# Substitutions in a minibinder against a Pseudomonas DUF3077 protein

The target is a DUF3077 domain-containing protein from Pseudomonas.

Target sequence: MSRARPTLTTAQPFSVIGGKPLFSVNADVPAVDALEHASCLMECAARLSLTVATETAEGGEAFAVHYLAEMVKALIDSCASGAFYSEVKQ

Starting binder: VKRTRREKAEAYQEFLMEAARLARTVPVEELDEAYEELMDELRAVVAEDDPDDPLGQIAIEYAAILFEVFALRRRIEARERRQ

Folding the sequences together gives this model.
Amino acid sequence: MSRARPTLTTAQPFSVIGGKPLFSVNADVPAVDALEHASCLMECAARLSLTVATETAEGGEAFAVHYLAEMVKALIDSCASGAFYSEVKQ
Amino acid sequence: VKRTRREKAEAYQEFLMEAARLARTVPVEELDEAYEELMDELRAVVAEDDPDDPLGQIAIEYAAILFEVFALRRRIEARERRQ
Repeated sequence: MSRARPTLTTAQPFSVIGGKPLFSVNADVPAVDALEHASCLMECAARLSLTVATETAEGGEAFAVHYLAEMVKALIDSCASGAFYSEVKQ
Repeated sequence: VKRTRREKAEAYQEFLMEAARLARTVPVEELDEAYEELMDELRAVVAEDDPDDPLGQIAIEYAAILFEVFALRRRIEARERRQ
């Protein structure tokens, strides 16, 4: 079928400081690969959140959970945007 | 008197791991139902503990994101395999 093209990421800036994003999801990455990494990042965030809740939380661990969640959200947004763009062009 | 921070974190971690398991394993057409059932259970547990406690609200948010990541990946994979 002529529908055989992969869903790709779109550029998705995040972690804005002073009106400028520190990071961005790169465009044109296969969305399934990006979401596989997002799955791993979110599982790490979930496990680390238990550590933060059951032990003395340090500033670094709390920031890590926050940054992992920001990365996952940016990856979701990038892949959802890529999926929409792919569907519209079909 | 009140549930310890460790006990709450352990209970909420179980919901997070179940979200990952369900999102990976249930049929794609059942994902929305599995999500709603899991989230209803998690919200009920959080409300029973302390609805104003940020730990429970964070757990709800992370479970939703975790499920969305796996669900989106599986939907995209299924769409691409239909080629």

All structures here are computer models, and the effects on binding are predictions that no experiment has tested.

## Step 1: V69A

V69A is predicted to leave binding about the same. In the binder's third helix, V69 packs against target A38, S39 and I76. Alanine keeps the position nonpolar with less bulk, but the variant cannot be placed confidently, so its contacts are unknown. The starting design remains the running best.

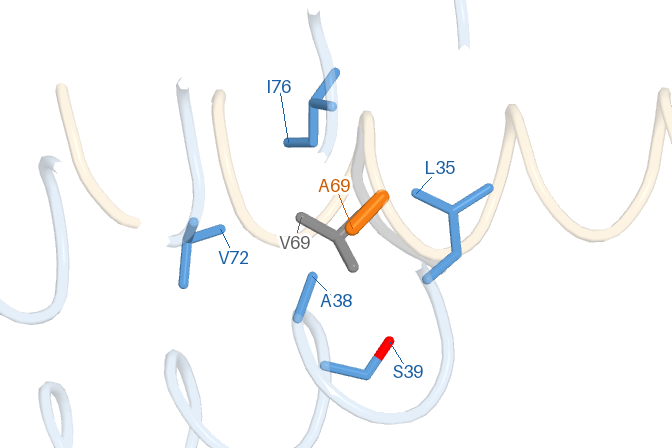
V69A near target L35, A38, S39 and I76, with the old side chain in gray, the new one in orange and target residues in blue. Each close-up shows one of several predicted models, with close polar atoms joined by dashes; the description keeps to bonds found in a majority of the models.

## Step 2: R73K

R73K ranks level with the running best and is not kept. Binder R73, also in the third helix, lies against target L35 and E36. Lysine preserves a long, positively charged side chain beside the glutamate, which may explain the tolerance, although its placement is uncertain.

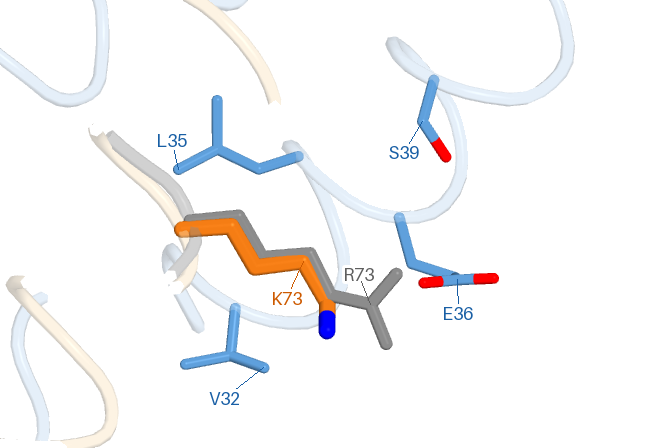
R73K beside target V32, L35 and E36.

## Step 3: E77F

E77F is predicted to weaken binding and is dropped. Binder E77, a helical turn further along, touches target V32. A phenyl ring might seem a natural partner for valine, but the variant has no reliable bound model, and the original contact does not explain the loss.

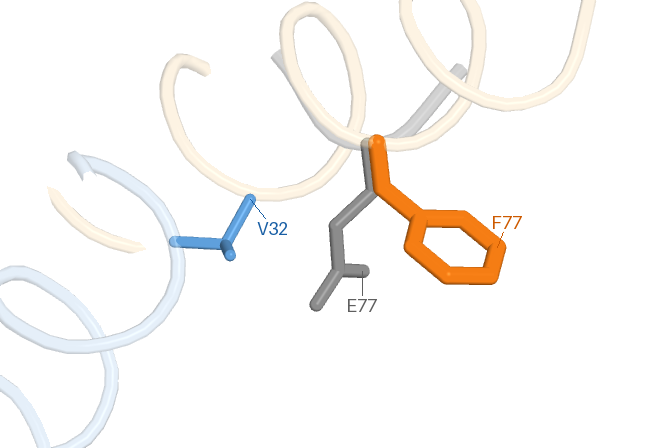
E77F next to target V32.

## Step 4: F70I

F70I is expected to enhance affinity and becomes the running best. Both side chains pack against target S39 from the third helix. Elsewhere, binder L16 and L55 gain contact with target L50, and binder A9 replaces R6 against target T54. The smaller isoleucine may fit better over the serine, allowing the binder to settle differently.

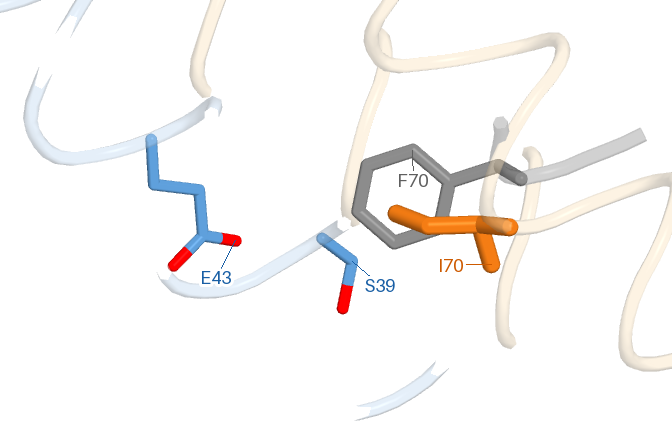
F70I with target S39 and E43.

## Step 5: E80L

With E80L, predicted binding is much weaker, so the glutamate stays. Near the end of the third helix, binder E80 packs against target P6 and hydrogen-bonds to T7, including its backbone. The variant's pose is unresolved, but a leucine side chain cannot form such bonds, which probably help secure this target loop.

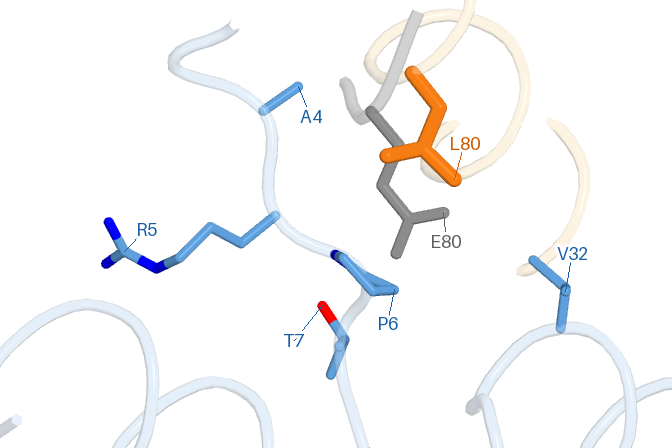
E80L beside target R5, P6 and T7.

## Step 6: R5V

R5V is predicted to be harmless but brings no gain, and it is not adopted. In the first helix, binder R5 hydrogen-bonds to the backbone of target A53. Valine instead packs against target T54, which binder A9 no longer touches. The new packing may roughly offset what is lost.

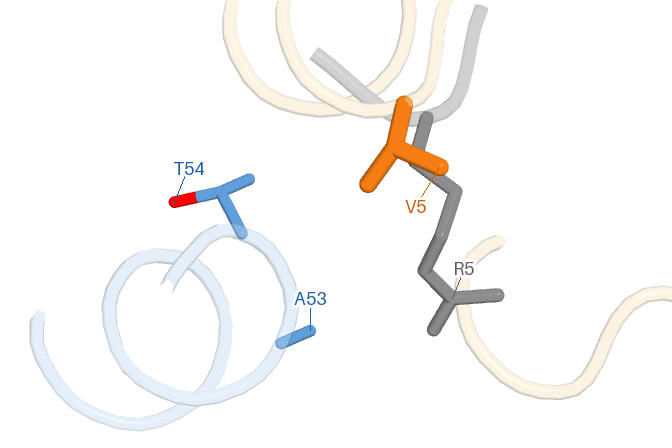
R5V near target A53 and T54.

## Step 7: L72R

L72R ranks lower than the running best and is discarded. Binder L72 makes a hydrophobic contact from the third helix to target L35. No dependable pose emerges for the arginine variant, though bringing a charge into this nonpolar patch is a plausible cost.

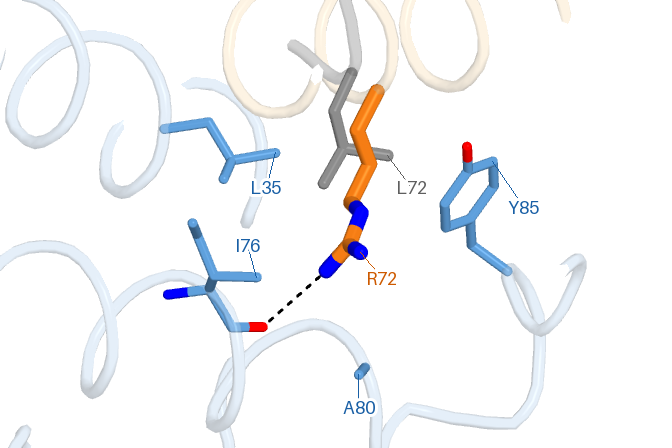
L72R among target L35, I76 and A80.

## Step 8: E80M

E80M is expected to reduce affinity sharply and is rejected. Methionine is long and flexible like glutamate, but it lacks the carboxylate suited to hydrogen bonding with target T7. The bound arrangement is uncertain; taken with E80L, the result suggests that nonpolar bulk cannot replace those bonds.

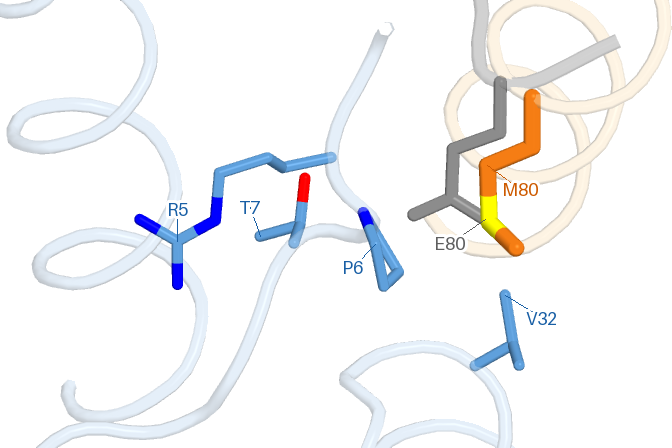
E80M near target P6, T7 and V32.

## Step 9: L66R

L66R is predicted to be harmful, and leucine is retained. Binder L66, in the third helix, packs against target M42 and E43. Arginine could in principle pair with the glutamate, but no trustworthy model shows it doing so. Its charged tip may be a poor cover for the methionine.

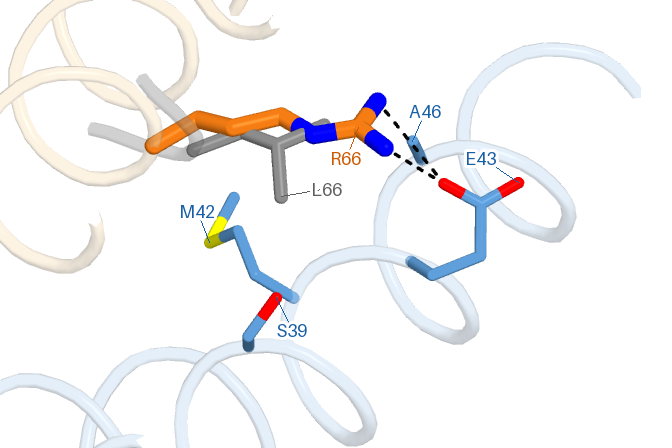
L66R facing target M42, E43 and A46.

## Step 10: A20Y

Predicted binding is weaker with A20Y, which is set aside. Binder A20, in the first helix, only grazes target E43. There may be too little room for a tyrosine ring, although crowding remains a guess without a confident model of the variant.

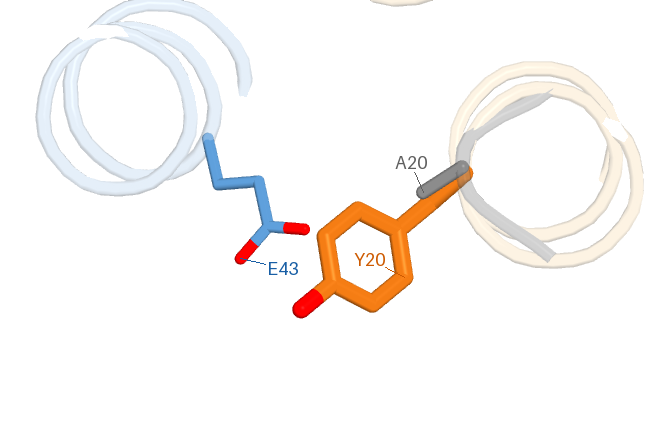
A20Y near target E43, with the variant laid onto the earlier design's pose.

## Step 11: R73F

R73F ranks lower and is not carried forward. In the running best, binder R73 spans target V32, L35 and E36. The phenylalanine variant cannot be positioned reliably. A ring could suit the valine and leucine, but it removes the positive charge beside E36, which the tolerated lysine preserves.

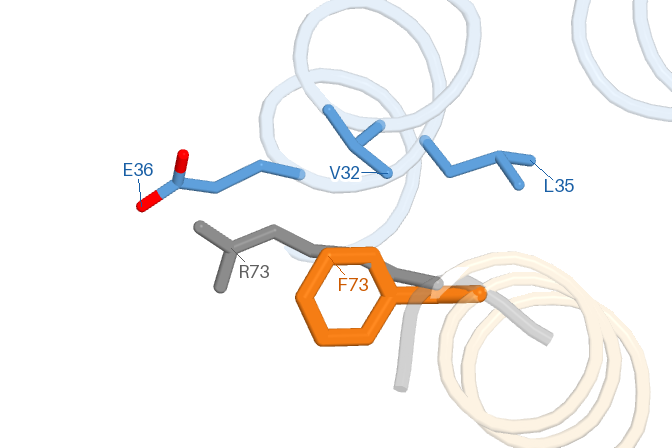
R73F with target V32, L35 and E36.

## Step 12: R73Y and E80A

Together, R73Y and E80A are predicted to weaken binding greatly, and neither is kept. Tyrosine removes the charge beside target E36, while alanine removes the side chain that bonds to target T7. The pose is uncertain, and since both positions have suffered from single substitutions, the loss cannot be assigned to either alone.

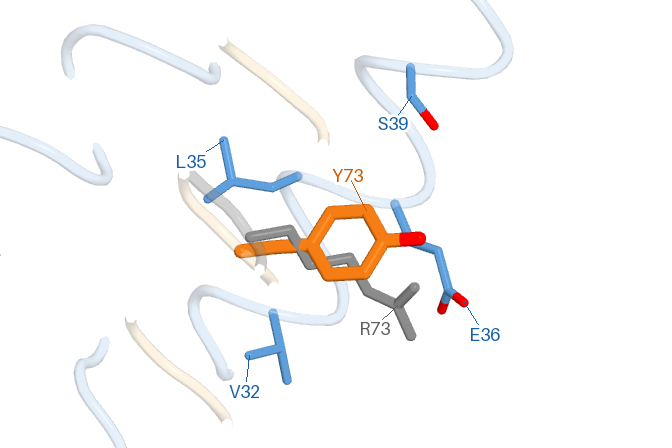
R73Y beside target V32, L35, E36 and S39.

## Step 13: L66Y

L66Y is predicted to strengthen binding and joins F70I in the running best. Tyrosine packs against target M42 and E43, as leucine does. Its broad, uncharged ring may cover the methionine better than either leucine or arginine, while its hydroxyl tolerates a polar neighbor.

Other contacts shift as well. Binder L55 reaches target A53 and binder Y62 reaches target A69. The first helix loses the contacts of A9 with target T54 and L16 with target L50, along with the salt bridge from R24 to target E43, so these appear dispensable here.

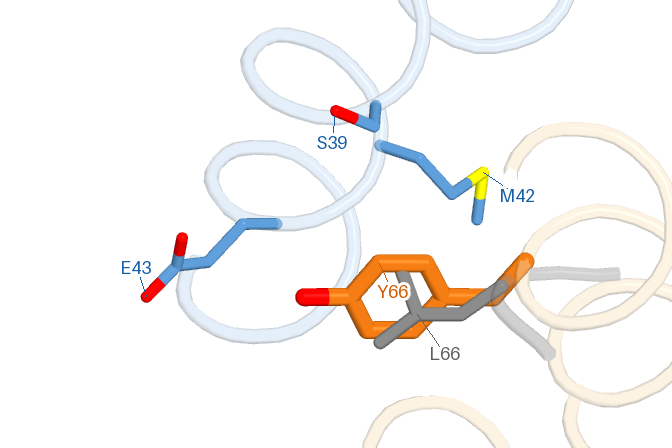
L66Y with target S39, M42 and E43.

## Step 14: I76L

I76L ranks far below the running best and is dropped. Binder I76 packs from the third helix against target V32 and F84. Leucine has the same size and similar hydrophobicity but branches further from the backbone. Shape therefore seems important, though the variant gives no reliable pose to confirm this.

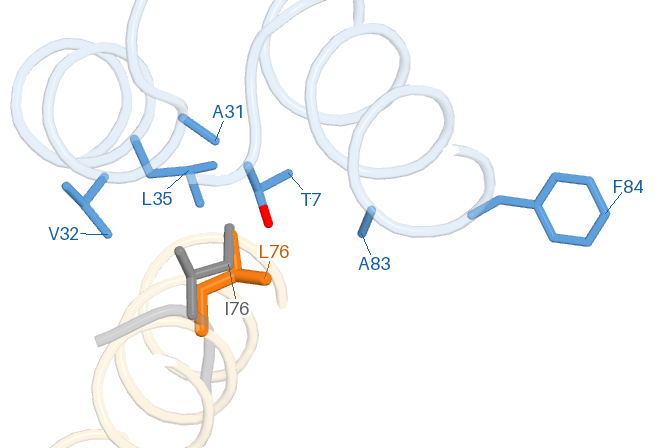
I76L among target T7, V32, L35 and F84.

## Step 15: V69A

V69A, now made alongside F70I and L66Y, is expected to enhance affinity greatly and enters the running best. Valine touches target L35, A38, S39 and I76, whereas alanine keeps only A38 and I76. However, binder E68 gains contact with target I76, and binder L72 with target C79 and A80, while binder L55 leaves target A53.

A smaller side chain may let the third helix sit closer to the target. Because the same substitution is neutral in the starting design, its benefit appears to depend on one or both of the neighboring changes.

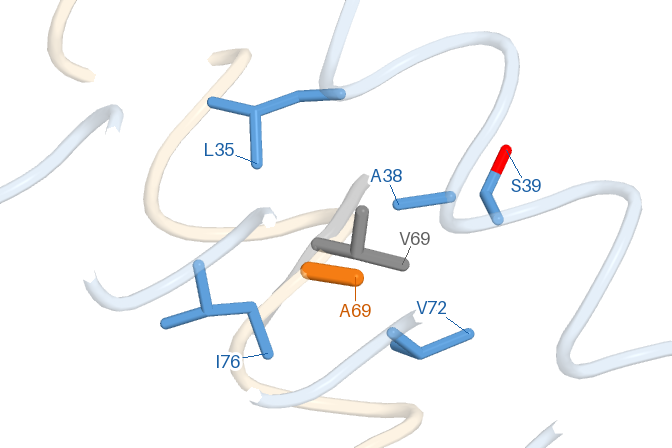
V69A among target L35, A38, S39 and I76.

## Step 16: R5Y

R5Y is predicted to be very harmful and is rejected. Binder R5 both packs against target A53 and hydrogen-bonds to its backbone. Tyrosine keeps only the packing, and binder I65 gains contact with target K73. Valine lacks the bond too and is tolerated in an earlier design, so ring bulk or the changed background may matter; the contacts alone do not explain so large a loss.

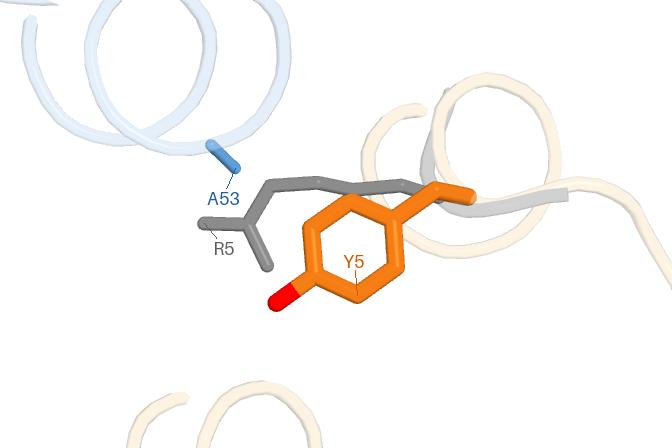
R5Y next to target A53.

## Step 17: E80Y

Predicted binding is far weaker with E80Y, leaving the running best unchanged. The variant has no well-defined placement. Tyrosine can hydrogen-bond, but its bulky, neutral ring is unlikely to reproduce the way glutamate engages target P6 and T7.

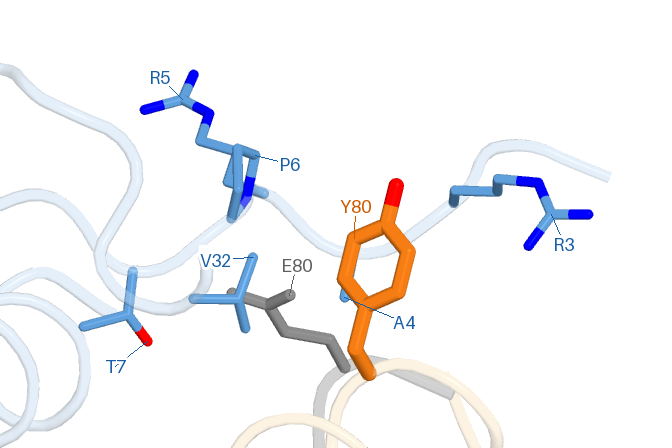
E80Y near target R5, P6, T7 and V32.

## Step 18: R73F and R79F

The pair R73F and R79F ranks much lower and is discarded. Binder F73 retains the packing against target V32, L35 and E36, but without a charge. Binder R79, late in the third helix, hydrogen-bonds to target S86 and the backbone of target A83, whereas F79 merely brushes target T7 and S86. Binder E77 also loses contact with target V32. The missing hydrogen bonds may contribute, but R73F is already unfavorable alone in an earlier design, and R79F is not tested separately.

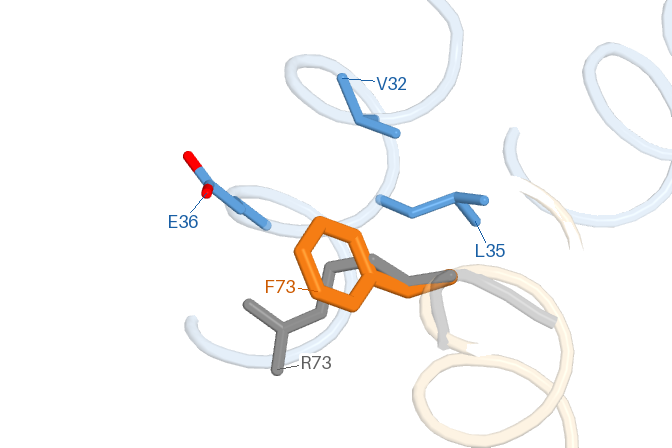
R73F against target V32, L35 and E36.

## Step 19: V1M and R73K

V1M and R73K together are predicted to be helpful, and both are kept. Neither valine nor methionine at the binder's N-terminus makes steady contact with the target. Binder K73 keeps the packing against target V32, L35 and E36 and adds a salt bridge to E36. Further away, binder E61 forms a salt bridge with the target's own K73, and binder I65 gains contact with target A69 and K73.

The lysine's pairing with E36 is an attractive explanation, but neither substitution is isolated in this background, and R73K alone is neutral in the starting design.

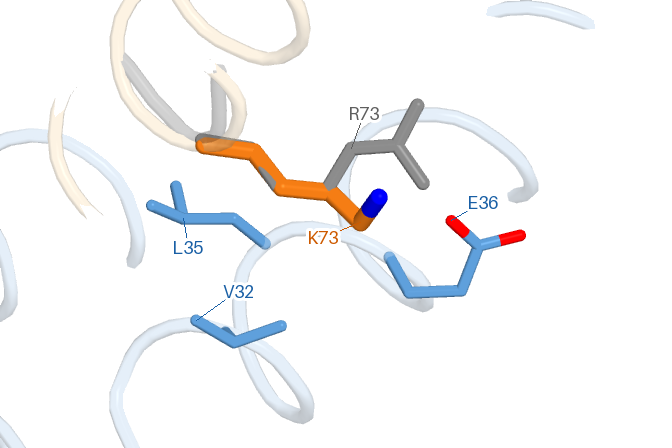
R73K facing target V32, L35 and E36.

## The combined design

The overall best design carries V1M, L66Y, V69A, F70I and R73K. It ranks far above the starting binder, and its interface is modeled with confidence.

Final binder: MKRTRREKAEAYQEFLMEAARLARTVPVEELDEAYEELMDELRAVVAEDDPDDPLGQIAIEYAAIYFEAIALKRRIEARERRQ

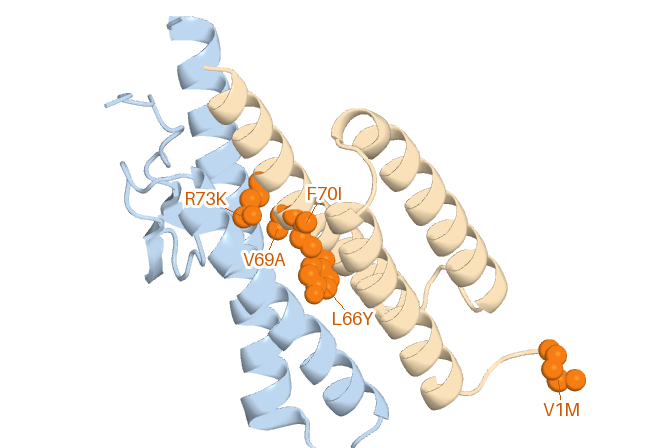
The whole final complex, with the target in pale blue, the binder in pale orange and the side chains that differ from the start as orange spheres.

## What the target wants from a binder

The predictions favor an interface carried mainly by the binder's third helix, with a closely fitted, largely nonpolar center. Binder Y62, I65 and Y66 cover target M42, and position 66 does best with tyrosine among the residues tried. Less bulk is favored next to it: isoleucine at 70 over target S39 and, with these neighbors in place, alanine at 69 against target A38 and I76. Leucine suits position 72 beside target L35, C79 and A80, and position 76 prefers isoleucine even to leucine beside target V32.

Around this center, the models favor charged side chains. The clearest need is glutamate at binder position 80, hydrogen-bonded to target T7. Position 73 prefers a positive charge beside target E36. Binder R79, which bonds to target T7, A83 and S86, and binder E61, which pairs with target K73, are reasonable to retain, though neither is tested alone. The first helix adds support along target A46, L50, A53 and T54.

The predictions argue against arginine at binder positions 66 and 72, aromatic rings at 5, 20, 73 and 77, and every replacement tried for E80. They also favor retesting a neutral substitution once its neighbors have changed.